Q: The target is a cupin type-2 domain-containing protein from Dikarya: MSFPHQPNTEPPKDMAVFKNLAGVASLSDKFRRVLWTGRNSQLVVMTIPVGGEIGEEIHTVDQHLLFLSGSAEAIVNGKTDRVGPGDIVIVPAGAQHNFINKGETPLILSTVYAPAEHKETTVHESLEEGERLEEEGKDEPPSWAQDLHKKA

The starting nanobody, numbered sequentially along its chain, is: QVKLEESGGGSVQAGGSLRLSCAASGHTDNIVRMGWFRQVPGKEREGVARIFIDTGSTWYADSVRDRFTISQDNAKNTVYLQMNSLKLEDTAIYYCTLRLIEYGDRITSKYVWGQGTQVTVSS

Structure prediction before any mutation:
């Protein structure tokens, strides 16, 4: 039905708990949904349809991808590995990467960016929508969640 | 410090072909991706095609797959969009875009947009 969590829009000061994260992530049918944004990191869940991919990309931040359901081919700087539930892939800032759903079910993962990559309220319906919004500058994290040294 | 210049737009009859060019100038060493978006006035921009410069990996929107081909000439920092079997619904302003990644003291990125070039397909 509806997704049970709303993302924070202000700097968090208290503990946040996402019980049964794998179950919660499976309720989202969106390509990307931000769950929580802090000053130094951001928690996101993603669902990649069968035959789909996260998309070839380079981030300026570190990304941890914890796979919850399904299977994927991870490609980071040309090196490949097959991953599934319980596996984590760490992509350092500047590395070219993609993750391709090689299974017959939706690929479901949680991911942490450090620092934040996306706007604190982001929900992307598809890879194509996400790419458009990013290139149009409509997916920037809030000022309080950006690398503070970037401005100095 | 990086600028894009599109060329090759114009008018063509349905079924015809056009080739768009987009040349990057300035400090171009850190370009990681170039591509094309299009926009019909009053509608959202739509991604058309893109190419990652180092790998040659390409992506195409479903609406143009098998009709459009993106390619690159790295010696000239230029990408091309060969548009074949053009349809009335391909009429739009076509924008070249690129993404830079700079690997200085910290890693940063920037998106750059061209001014756009009109493509008009008539019956």
């Amino acid at each position: 039905m509806s997704f049970p969590h709303q993302p924070n829009t202000e700097p968090p000061k208290d503990m946040a708990v996402f019980k049964n994260l794998a179950g919660v992530a499976s309720l989202s049918d969106k390509f990307r949904r931000v769950l929580w944004t802090g000053r130094n990191s951001q928690l996101v869940v993603m669902t990649i349809p069968v035959g789909g991919e996260i998309g070839e990309e380079i981030h300026t931040v570190d990304q941890h991808l914890l796979f919850l359901s399904g299977s994927a081919e991870a490609i980071v700087n040309g090196k490949t590995d097959r991953v599934g539930p319980g596996d984590i892939v760490i992509v350092p800032a500047g590395a070219q990467h993609n993750f391709i759903n090689k299974g017959e079910t939706p690929l479901i993962l949680s991911t942490v960016y450090a620092p934040a990559e996306h706007k604190e309220t982001t929900v992307h319906e598809s890879l194509e929508e996400g790419e458009r919004l990013e290139e149009e500058g409509k997916d920037e994290p809030p000022s309080w969640a950006q690398d503070l040294h970037k401005k100095a | 410090q990086v600028k894009l210049e599109e060329s090759g737009g114009g008018s063509v009859q349905a079924g015809g072909s056009l080739r768009l060019s987009c040349a990057a100038s300035g400090h171009t060493d850190n370009i990681v991706r170039m591509g094309w978006f299009r926009q019909v006035p009053g509608k959202e921009r739509e991604g058309v095609a893109r190419i990652f410069i180092d790998t040659g990996s390409t992506w195409y929107a479903d609406s143009v797959r098998d009709r459009f081909t993106i390619s690159q000439d790295n010696a000239k920092n230029t990408v091309y969009l060969q548009m074949n079997s053009l349809k009335l619904e391909d009429t739009a302003i076509y924008y070249c875009t690129l993404r830079l990644i700079e690997y200085g003291d910290r890693i940063t990125s920037k998106y750059v947009w061209g001014q756009g070039t009109q493509v008009t397909v008539s019956s």

A: All structures and binding outcomes here are computed predictions, with no experiment behind them.

Q: What does R33Y do in the binder's CDR1?

A: Computed binding goes down sharply. The arginine forms salt bridges with target E57, E131 and E135, and with tyrosine there the binder has no reliable placement. A neutral ring probably cannot replace a positive charge among these glutamates. The starting design is kept.

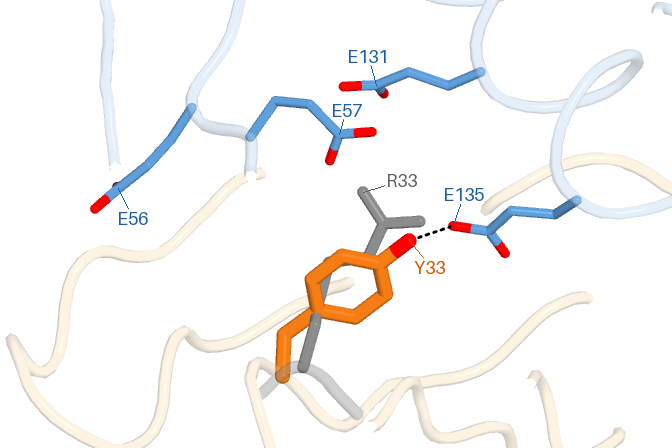
R33Y near target E57, E131 and E135, with the old side chain gray, the new one orange and target residues blue. Here and below, any dashes link polar atoms that lie close in one sampled model; the text counts only contacts that most of the models share.

Q: And F52Q, in CDR2?

A: This candidate is predicted to bind more weakly. Phenylalanine lies against target E56 and E57, whereas glutamine keeps only E56. The broad ring seems to cover this surface better than a flexible polar side chain, so F52 stays.

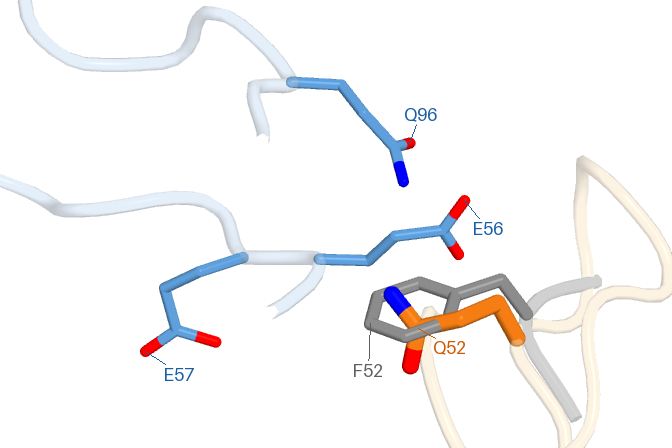
F52Q beside target E56, E57 and Q96.

Q: How does I107K in CDR3 fare?

A: Predicted affinity rises, making this the best design so far. Isoleucine rests against target T60, A93 and G94. Of these, lysine keeps only T60, but adds a hydrogen bond to it through its own backbone.

Elsewhere, binder F52, T97 and I101 gain packing against target I58, E135 and T60 respectively, while binder W59 leaves target E128 and binder Y103 leaves target G94. A positive charge may suit this acidic site, though the benefit could also come from those adjustments.

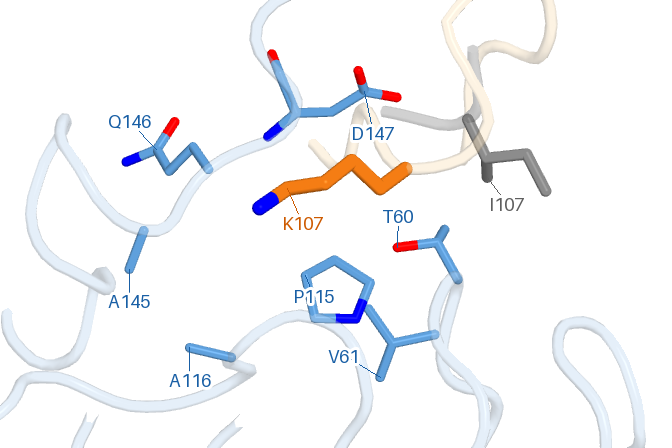
I107K with the old binder laid onto the new pose, near target T60, P115, Q146 and D147.

Q: With K107 in place, what about its neighbor, R106P?

A: Computed binding is essentially unchanged. Arginine touches target P115, while proline finds no lasting partner, and the backbone hydrogen bond from binder K107 to target T60 disappears. These contacts apparently matter little here. The mutation is not kept.

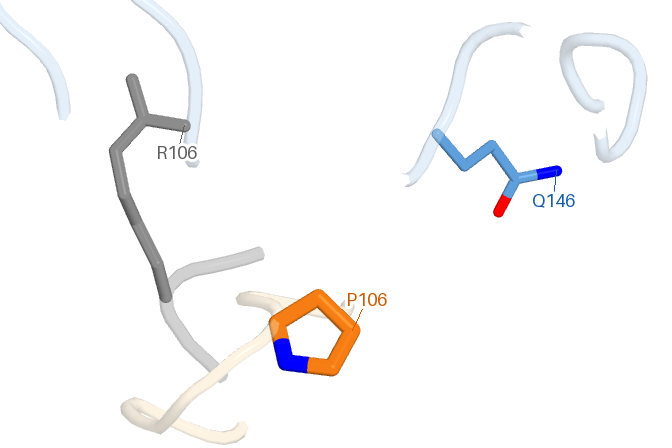
R106P near target Q146, with the old binder laid onto the new pose.

Q: What comes of I101L+D105L+R106P+K110Y, all in CDR3?

A: The candidate is predicted to bind more tightly and becomes the best design so far. The pose shifts, and binder L101 lies along target I58, H59 and T60, where isoleucine reaches only T60. Binder Y110 also meets T60, replacing a lysine with no steady partner, and binder Y103 joins it there.

Binder positions 105 and 106 give up target K150 and P115, and now only graze the area around Q146 and L148. Binder K107 leaves target T60 for salt bridges with E117, E134 and D139. Fuller coverage around T60 and acidic partners for the lysine are plausible reasons, but no single mutation can take the credit.

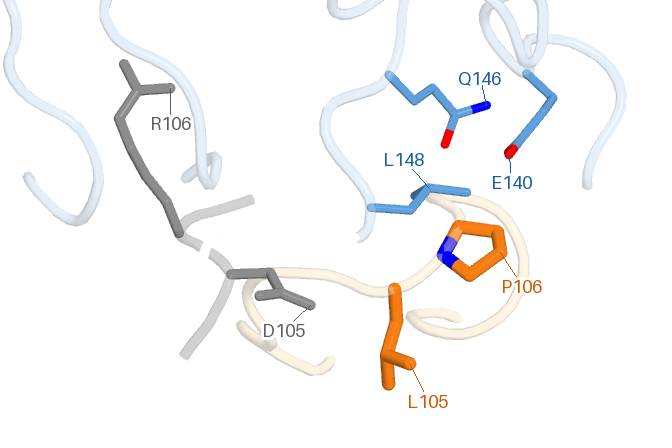
D105L+R106P near target E140, Q146 and L148, with the old binder laid onto the new pose.

Q: What happens with R33L+R50K+Y103F+K107L, spread across the CDRs?

A: Predicted affinity falls steeply, and the candidate is dropped. No dependable pose emerges, so only the old contacts can be read. Binder R33 and K107 both form salt bridges, which leucine cannot make. Binder R50 touches target E131, and binder Y103 touches target T60 and A93. Losing positive charges is a likely cause, in line with R33Y, although the effects cannot be separated.

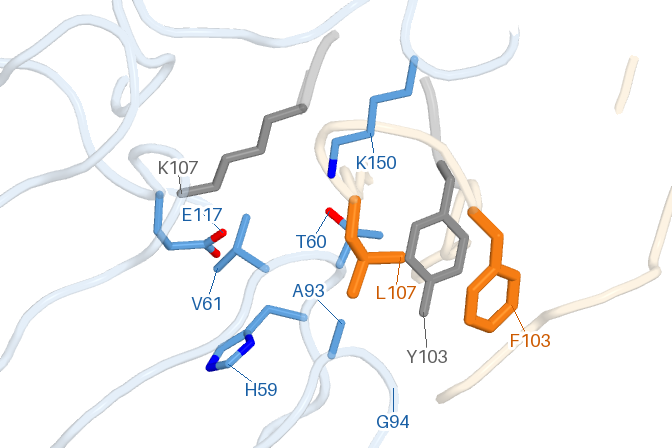
Y103F+K107L laid onto the earlier pose, near target T60, A93, G94 and E117.

Q: And T55S+R99K+T108V?

A: Computed binding goes up, and this is now the best design so far. In CDR2, S55 keeps threonine's hydrogen bond to target Q96. In CDR3, K99 keeps arginine's salt bridge to target E57 and its hydrogen bond to the backbone of I58. Binder V108 retains the packing and backbone hydrogen bond with target E140, but no longer touches G137.

Binder R50 loses its packing against target E131, binder S57 loses a hydrogen bond to target E56, and binder E46 approaches the like-charged target E128. These contacts do not explain the gain.

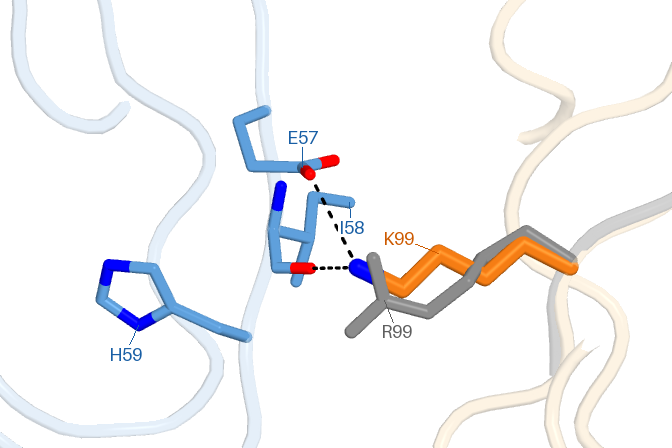
R99K beside target E57, I58 and H59.

Q: How does T97V+E102A+L105Y in CDR3 turn out?

A: It is predicted to bind far more weakly and is set aside. Binder T97 sits against target E135 and hydrogen bonds to it, while valine, similar in shape but lacking the hydroxyl, hardly reaches it. Binder position 102 only brushes target T60 either way. Binder Y105 meets target K150 in place of a faint contact with L148, and binder Y103 loses target A93. The missing hydroxyl is a reasonable suspect, but no candidate isolates it.

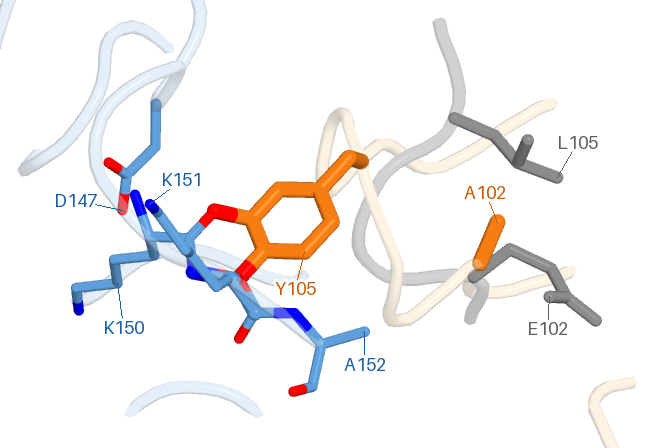
E102A+L105Y near target D147, K150 and K151, with the old binder laid onto the new pose.

Q: What about F52W+S55T+L101I+Y110S, in CDR2 and CDR3?

A: Predicted affinity falls, so none of these is kept. Binder W52 and I101 touch the same target residues as their predecessors. However, binder T55 loses the hydrogen bond to target Q96, and the short S110 loses both tyrosine's packing and its hydrogen bond with target T60. Binder V108 also loses its backbone bond to target E140. Together, these losses may account for the decline.

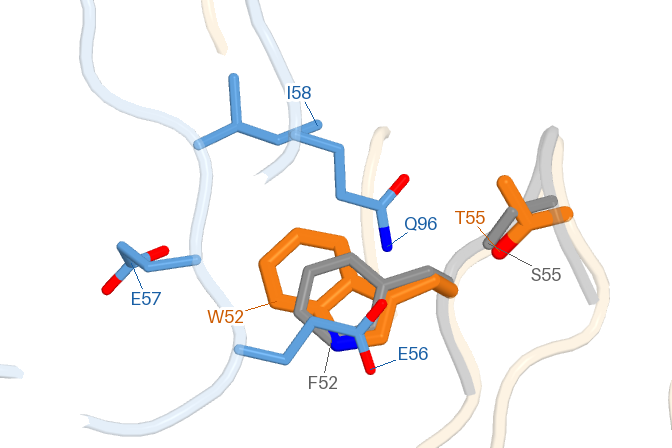
F52W+S55T beside target E56, E57, I58 and Q96.

Q: And F52K+S55A+G104I+Y110W, in the same loops?

A: Computed binding goes down a long way, and the best design so far stands. The binder cannot be placed with confidence. The mutations remove the F52 ring from target E56, E57, I58 and Q96, along with the hydroxyls of S55 and Y110, which hydrogen bond to target Q96 and T60 respectively. Isoleucine also adds bulk where glycine skims target D147, L148 and K150, and may restrict the loop. Any of these could contribute.

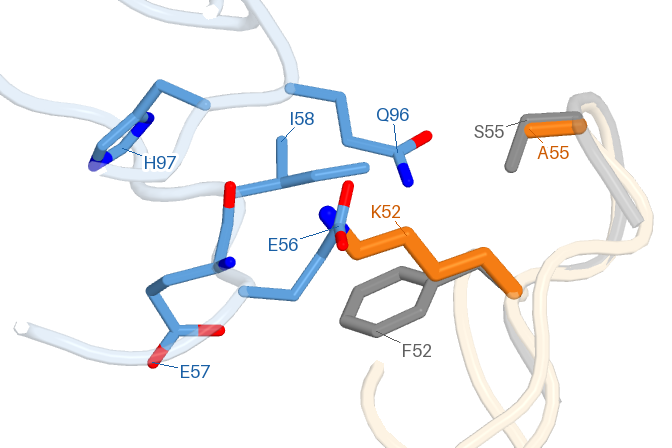
F52K+S55A laid onto the earlier pose, near target E56, E57, I58 and Q96.

Q: What does Y103D do by itself in CDR3?

A: The candidate is predicted to bind more weakly. Tyrosine leans on target T60 and A93, while aspartate holds no stable contact. The pose shifts, binder L101 loses target H59, and binder K107 loses its hydrogen bond to the backbone of target E117. A short acidic side chain probably covers too little and sits poorly near an acidic surface. Y103 stays.

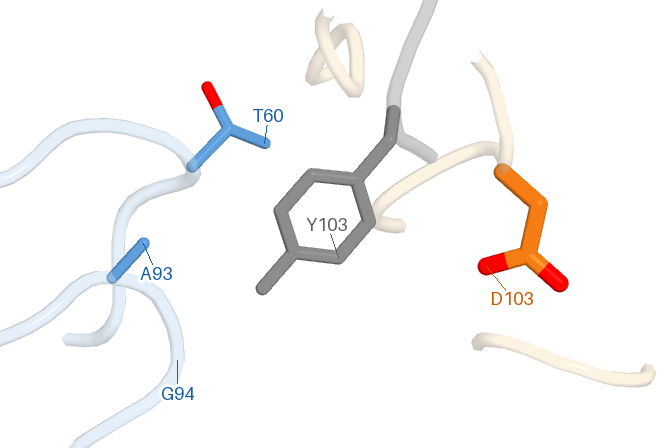
Y103D near target T60, A93 and G94.

Q: How about L101Y, nearby?

A: Computed binding goes down, so leucine is retained. Tyrosine keeps target I58 and T60 but trades H59 for G94, and binder Y103 comes away from target T60 and A93. The larger ring appears to gain its new contact at its neighbor's expense.

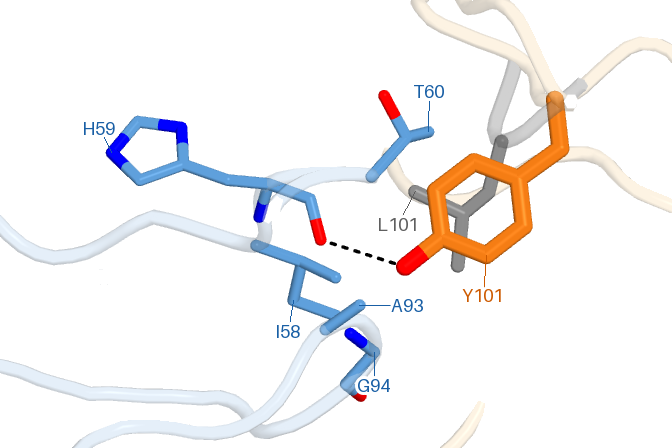
L101Y among target I58, H59, T60, A93 and G94.

Q: What is the result of R33K+F52W+S55T+L101I?

A: There is a large fall in predicted affinity, and the candidate is discarded. Binder R33 by now bridges only to target E135, which lysine also does, and binder W52 keeps phenylalanine's partners. Yet the pose shifts: binder T55 scarcely reaches target Q96, binder I101 loses target H59, and binder Y103 leaves target T60 and A93. Binder T97 also loses packing against target E135. Conservative mutations can apparently add up to a poorer fit, though their shares are unknown.

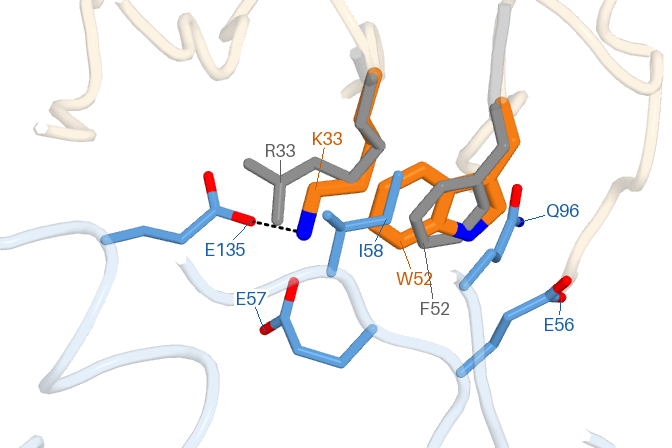
R33K+F52W near target E56, E57, I58, Q96 and E135.

Q: And S57T, in CDR2?

A: Predicted affinity stays about level. Serine only grazes target E56 and Q96, whereas threonine nestles against E56 and hydrogen bonds to Q96. The contacts do not show why this brings no clear gain. S57 is kept.

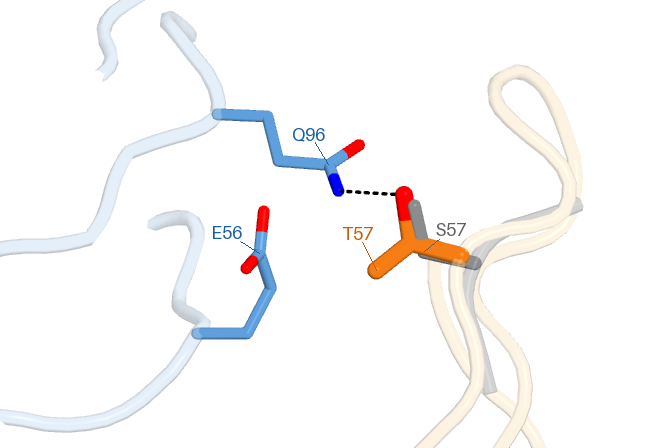
S57T beside target E56 and Q96.

Q: What does Y103E do in CDR3?

A: It is predicted to bind more weakly and is not carried forward. Like aspartate, glutamate gives up target T60 and A93 without finding another partner. The pose moves, binder L101 loses target H59, and binder K107 loses its salt bridge and hydrogen bond with target E117. Extra length does not rescue an acid here, though either the charge or the missing ring could be responsible.

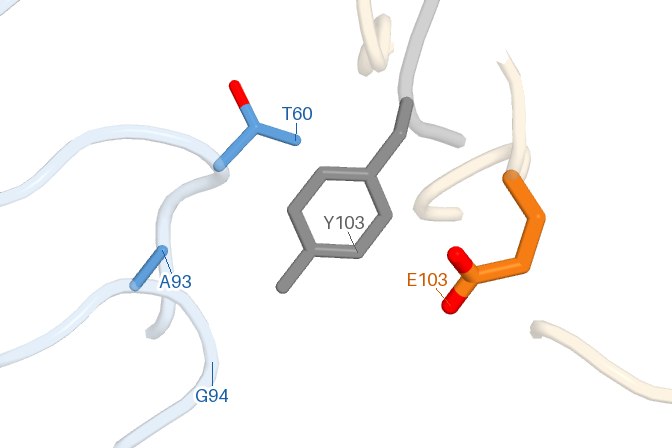
Y103E near target T60, A93 and G94.

Q: Which design is best overall?

A: The one carrying T55S+R99K+I101L+D105L+R106P+I107K+T108V+K110Y. It has a confidently modelled interface and is predicted to bind far more tightly than the start.

Its sequence is: QVKLEESGGGSVQAGGSLRLSCAASGHTDNIVRMGWFRQVPGKEREGVARIFIDSGSTWYADSVRDRFTISQDNAKNTVYLQMNSLKLEDTAIYYCTLKLLEYGLPKVSYYVWGQGTQVTVSS

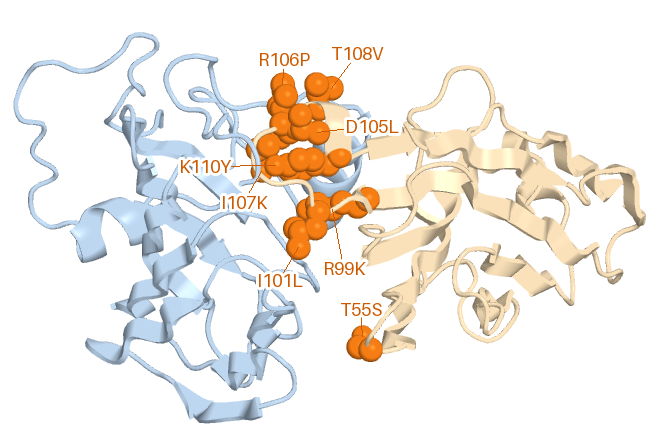
The whole final complex, with the target pale blue, the binder pale orange and side chains that differ from the start as orange spheres.

Q: So what does this target want from a binder?

A: The predictions favor positive side chains facing its glutamates. Binder R33, R50, K99 and K107 pair with target E135, E131, E57 and E117 respectively.

They also favor nonpolar and aromatic cover over the target loop from E56 to T60, with phenylalanine at binder position 52, leucine at 101, and tyrosines at 103 and 110. Small hydroxyl side chains at binder 55 and 97 hydrogen bond to target Q96 and E135, although the evidence for these, as for 50, 99 and 110, comes only from combined mutations. Binder F37, Y111 and W113 lie against the target helix around E135, but no candidate varies them.

The predictions argue against removing the positive charge at binder 33, putting glutamine at 52, enlarging 101 to tyrosine, or placing an acid at 103. Even mild substitutions deserve caution in combination, since computed binding can fall while the replaced residues keep most of their partners.